# Reshaping a minibinder against a plant glutathione S-transferase

The target is a glutathione S-transferase from a flowering plant, possibly just one domain of it: MGDDEEVKVFGMWASPYGRRVELALKLKGIPYEYIEEDLSNKSALLIKHNPVHQKIPVLVHNGKSIPESLVILEYIDETWRNNPILLSQDPYDRAMARFWAKFIDEKILSTTRKVSFTTGKEQEHAIEEVTEQLKLLENEVKGKA

The starting binder has 78 residues in three helices: HDDDEEIEEMFSDLIDSLTRVIKRIIRRIKKDPDGRFAFIQIISLLFDAGFLLMMRGEGDEETSRLFRLVIQFFDDPR

The two are predicted to dock like this:
Amino acid sequence: MGDDEEVKVFGMWASPYGRRVELALKLKGIPYEYIEEDLSNKSALLIKHNPVHQKIPVLVHNGKSIPESLVILEYIDETWRNNPILLSQDPYDRAMARFWAKFIDEKILSTTRKVSFTTGKEQEHAIEEVTEQLKLLENEVKGKA
Amino acid sequence: HDDDEEIEEMFSDLIDSLTRVIKRIIRRIKKDPDGRFAFIQIISLLFDAGFLLMMRGEGDEETSRLFRLVIQFFDDPR
């Protein structure tokens, strides 16, 4: 029964979104098959498993396809409940975890891309901006003494 | 040049901030296994951000150690 369980992750080596899914499965101790995609030439399997967005990551669990990294993380936590949990059961803690995940996706990653793809004054402003964003995140991660 | 020195200092400050945040996240994931969801997102995204900065050739020995730490944690997070 359990040794026939299918868990596959479609990802890309440089994608933080695919890495989230792999890390979650590793923390849960769930074995999986990793399938690398070439985003410039997406496979027929990827398109079959995520026809709506045609993007990685996709988790395939016993033939069922789940797209979107944050959606996948909640699916993993709800599916393998006997393993260490990924998301607190407290409603406030859940809300704040989702808030910070959104802050990272919408602010930190966007500003980091500006650092990578601009020069001169625009790049300097991006470095200052992401440095401040990281300070905000650092304060959250510190918690209370 | 002064301008070159200034931007190098700005990159150094950014790497220092990233290093501190990643190290705190890793310690907290190991200390509190039941509240990991936000930290998983944070680690993955900071890995990507740090990787992008390193790919620009702005890395040094400390930045290289940071990426090795993240990769080692990613390979064996428990």

The site is mostly helical. Binder helix 1 runs along the target from V115 to K142, helix 2 lies among target R20, L73, L86 and I104, and helix 3 reaches target L23 and K26. All structures and binding effects here come from a prediction model, not from laboratory tests. Each candidate is compared with the reference, the best design so far, which begins as the starting binder.

## F74R

What does arginine do at position 74 in helix 3? F74R is computed to be unfavorable. The original ring rests against target R19, E22, L23 and K26, whereas the candidate cannot be placed reliably. A positive charge may sit poorly beside the target's arginine and lysine.

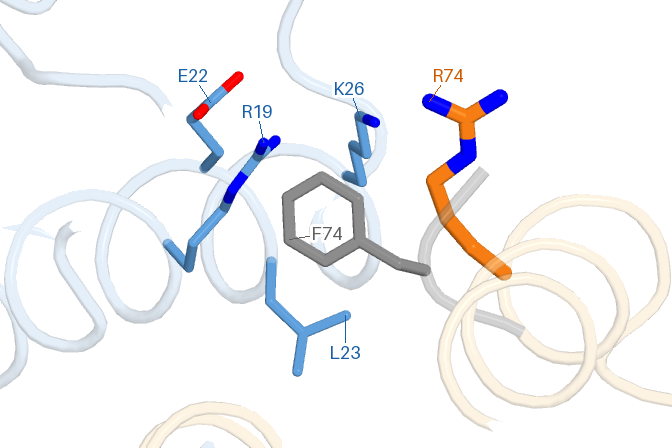
F74R laid onto the reference pose near target R19, E22, L23 and K26, with the old side chain gray, the new one orange and target residues blue. Each close-up shows one of several predicted models, with close polar atoms joined by dashes; the discussion ignores those that don't recur across predictions.

## R28N

Does side-chain length matter at position 28 in helix 1? R28N is computed to be about neutral, so the reference stays. Asparagine makes the same hydrogen bond to the backbone of target V141 as arginine, suggesting that neither length nor charge is essential.

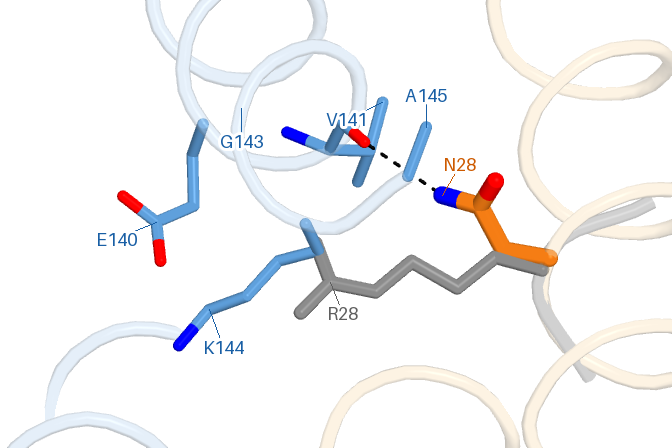
R28N beside target E140, V141 and G143.

## F11W and D75F

How do larger aromatics fare in helices 1 and 3? Together, F11W and D75F are computed to be unfavorable. In the reference, F11 nestles against target V115, Q123 and I127, while D75 only grazes target K26. The candidate's placement is uncertain, and either mutation could be responsible.

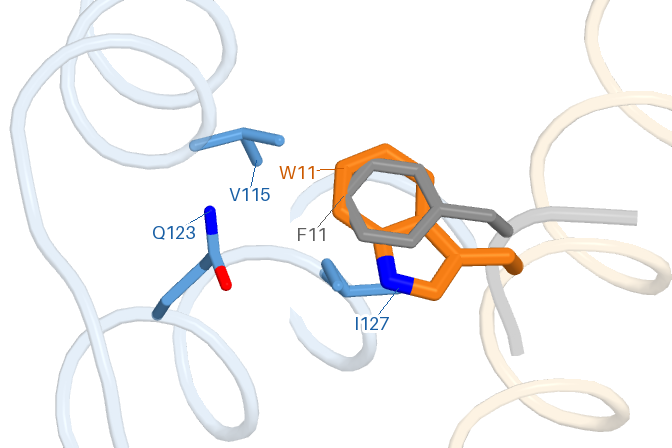
F11W with target V115, Q123 and I127.

## L46A

What happens when a leucine in helix 2 shrinks? L46A is computed to be favorable and becomes the reference. Neither side chain touches the target consistently, so the benefit is probably indirect. Binder F37 gains contact with target A101, and binder Q41 with target I104, as if the helix settles differently.

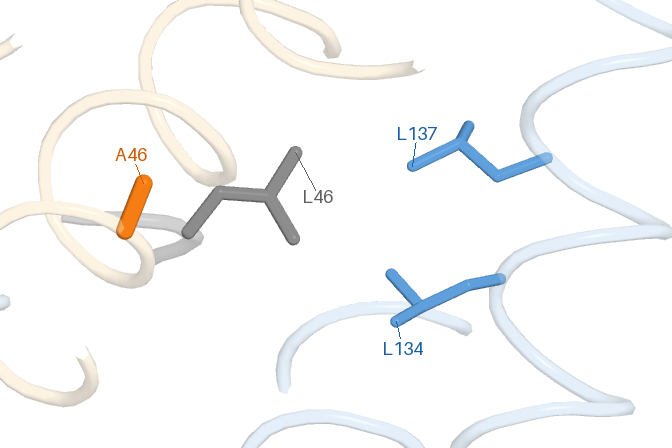
L46A near target L134 and L137.

## F39M

Can methionine stand in for phenylalanine in helix 2? The computed effect of F39M is strongly unfavorable. The ring leans on target V141, but methionine finds no lasting partner. Both are hydrophobic, so the ring's rigid, broad shape may be what counts.

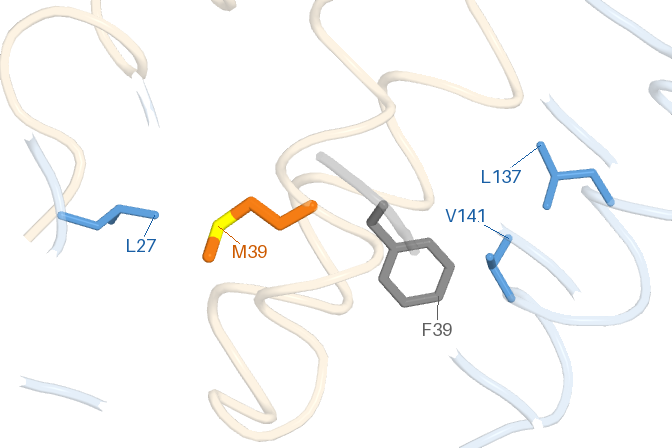
F39M among target L27, L137 and V141.

## I29M

What about methionine late in helix 1? I29M is computed to be very unfavorable. Isoleucine touches target L27, and its replacement loses that contact. Binder S44 also loses a hydrogen bond to the backbone of target P16. The branched side chain may help hold the helices in position.

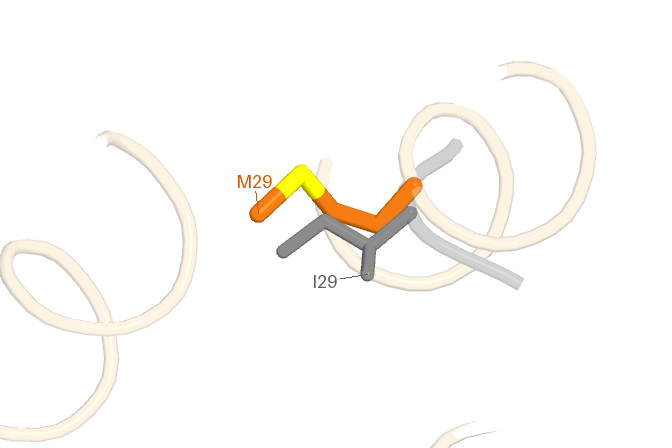
I29M with the old binder laid onto the new pose, and no target residue close enough to draw.

## P33L and F74Y

How does a loop mutation combine with a hydroxyl in helix 3? P33L with F74Y is computed to be unfavorable. Proline only brushes target I85, while leucine meets target P84. Tyrosine keeps target R19, trades E22 for L23 and makes a backbone hydrogen bond to K26. These contacts offer no clear explanation, and the two effects cannot be separated.

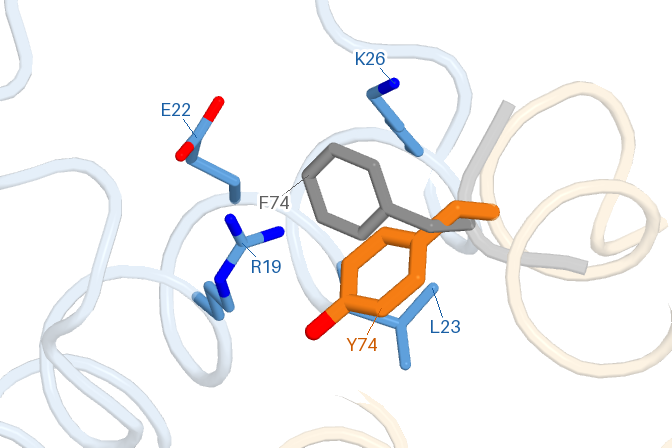
F74Y against target R19, E22, L23 and K26.

## F37W

What does a bigger ring do early in helix 2? For F37W, the computed result is unfavorable. Phenylalanine fills a pocket lined by target L70, L73, E74, L87, A97, R98 and A101. Tryptophan keeps the backbone hydrogen bond with target L86 but loses L70, R98 and A101, and binder A38 and F39 lose contacts too. It is probably too bulky to seat as well.

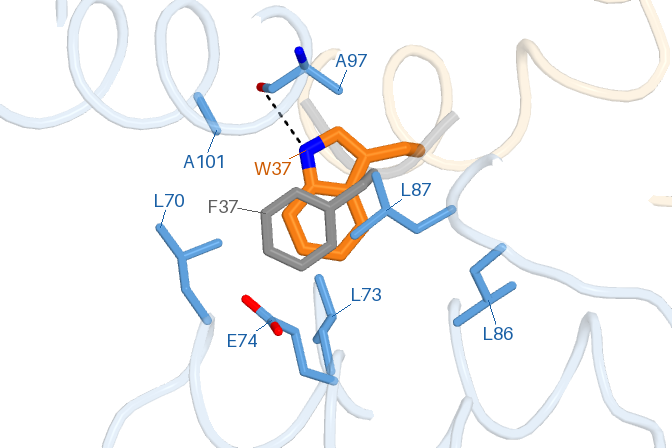
F37W among target L70, L73, E74, L86, L87, A97 and A101.

## I42K

How does lysine fare at position 42 in helix 2? I42K is computed to be highly unfavorable. Isoleucine sits against target I108 and L137, and with lysine the model finds no dependable arrangement. Burying a charge among these greasy side chains is the likely cost.

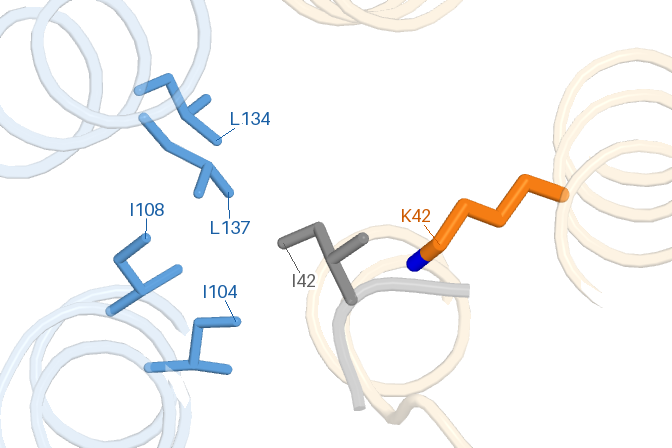
I42K laid onto the reference pose near target I104, I108, L134 and L137.

## F73L and F74Y

What if neighboring rings in helix 3 both change? The pair F73L and F74Y is computed to be strongly unfavorable. Leucine gives up the contact F73 makes with target L23. Tyrosine touches target L23 and K26 but leaves R19 and E22. Both candidates carrying F74Y fall short, though neither isolates it.

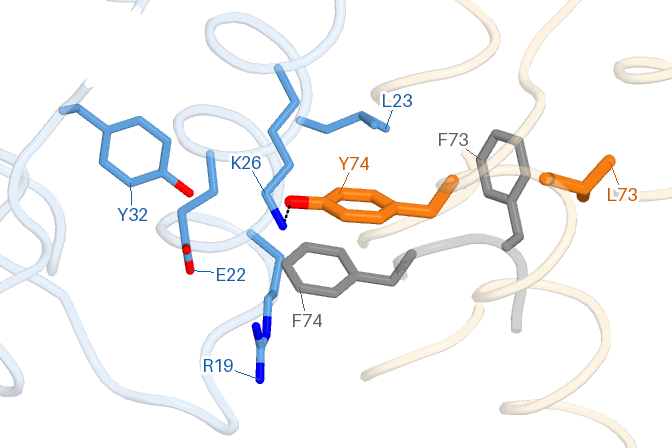
F73L and F74Y beside target R19, E22, L23 and K26.

## A38I and L52E

What do added bulk and a negative charge do to helix 2? A38I plus L52E is computed to be very unfavorable. Alanine fits against target A97, W100 and A101, while isoleucine exchanges A97 for I104. Farther along, leucine rests on target S116, which glutamate hardly reaches. Crowding at 38, lost packing at 52, or both could be to blame.

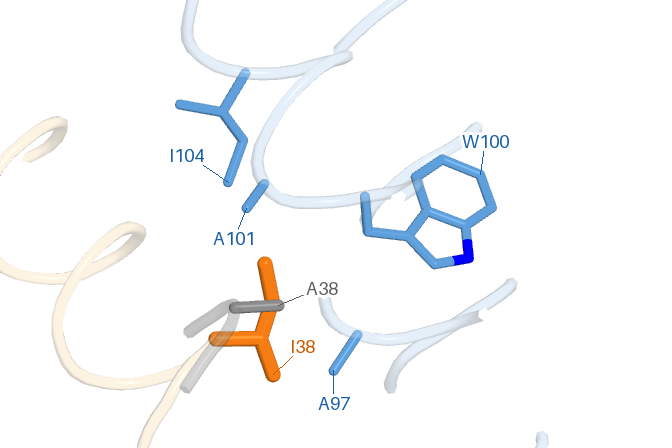
A38I against target A97, W100, A101 and I104.

## L14Q

What follows from a polar side chain at position 14 in helix 1? The computed effect of L14Q is unfavorable by a wide margin. Leucine contacts target I127 and V130, but glutamine keeps only V130 and the binder shifts. An amide is probably a poor match for this hydrophobic patch.

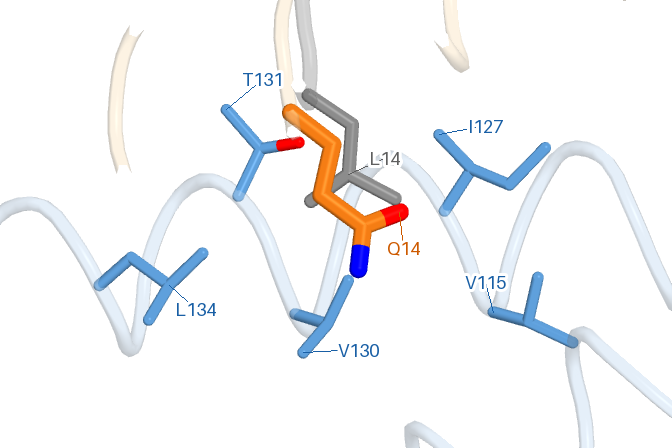
L14Q with target V115, I127, V130 and L134.

## R20Y

Can tyrosine take the place of the binder's R20? R20Y is computed to be unfavorable. It still touches target E138 but cannot form arginine's salt bridge, and binder R24 loses its own bridge to that glutamate. Leaving the acid without a charged partner plausibly explains the decline.

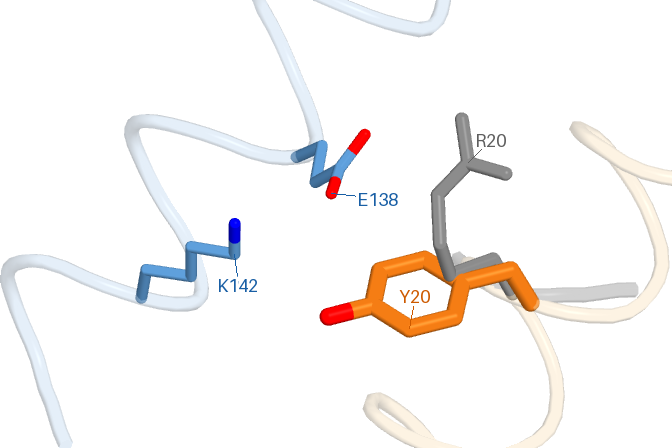
R20Y near target E138 and K142.

## R36A

What comes of trimming the arginine at the start of helix 2? R36A is computed to be favorable, and joins L46A in the reference. Arginine lies against target L86, whereas alanine engages it through a hydrogen bond between backbones. Binder D34 also gains contact with target P84. A small side chain may let this corner fit the target's loop more closely.

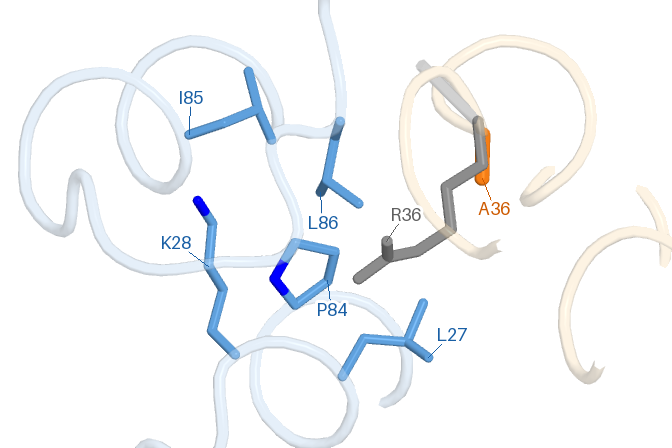
R36A beside target L27, P84, I85 and L86.

## R24Y and Q41V

How do less polar residues fare in helices 1 and 2? In combination, R24Y and Q41V are computed to be favorable, and both enter the reference. Tyrosine gives up the salt bridge to target E138, but lies against target V141 and K142 without arginine's positive charge beside that lysine. Valine loses glutamine's hydrogen bond to target R20, keeps contact with target R20 and I104, and adds A101. Better hydrophobic packing and less repulsion could both contribute, so neither mutation gets sole credit.

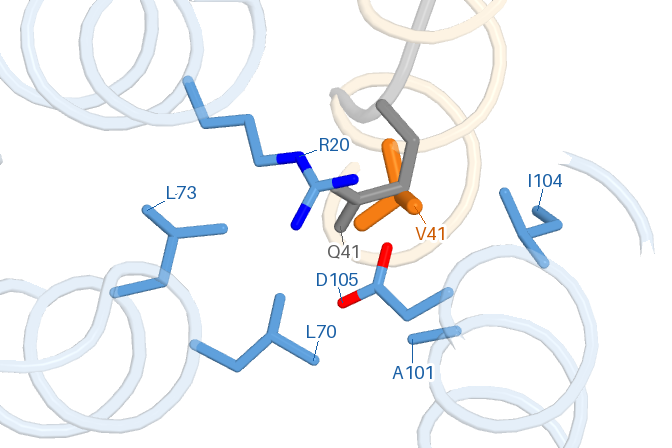
Q41V among target R20, L70, A101 and I104.

## F51R

What does arginine do at position 51 in helix 2? F51R is computed to make little difference and is not carried forward. Phenylalanine touches target W13 and A14. Arginine loses W13 and adds a hydrogen bond to the backbone of A14, but brings its charge near target R113. The gains and costs may cancel.

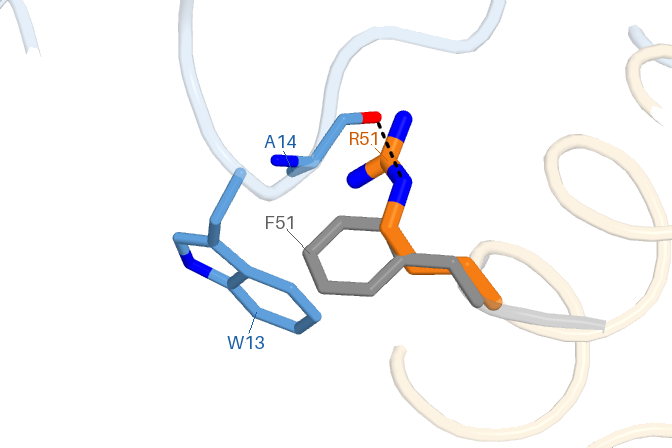
F51R next to target W13 and A14.

## The final design

The best design carries R24Y, R36A, Q41V and L46A: HDDDEEIEEMFSDLIDSLTRVIKYIIRRIKKDPDGAFAFIVIISLAFDAGFLLMMRGEGDEETSRLFRLVIQFFDDPR

It is predicted to bind far better than the starting design, with a confidently modelled interface.

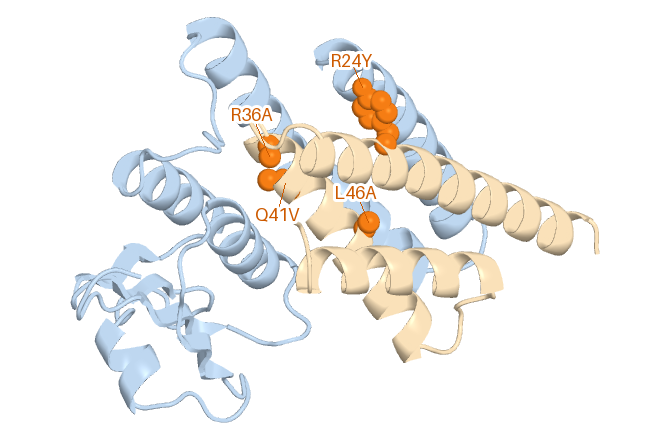
The final complex, with the target pale blue, the binder pale orange and the side chains that differ from the start as orange spheres.

## What this target wants

The predictions favor a hydrophobic core centered on binder helix 2. Phenylalanine suits position 37, in the pocket around target L73 and A97, and position 39, against target V141. Isoleucine suits position 42, facing target I104 and L137. Binder I40 and L45 also pack extensively, though neither is varied here. Alanine is favored at 36 and 46, and valine at 41 works alongside tyrosine at 24.

On helix 1, the predictions favor leucine at 14, isoleucine at 29, and arginine at 20 to pair with target E138. On helix 3, they favor keeping phenylalanines at 73 and 74 over target L23, though the evidence for 73 comes from a paired mutation. Positions 28 and 51 each tolerate the polar substitution tried.

The changes they disfavor are polar or charged side chains at 14, 42 and 74, tryptophan at 37, and methionine at 29 or 39.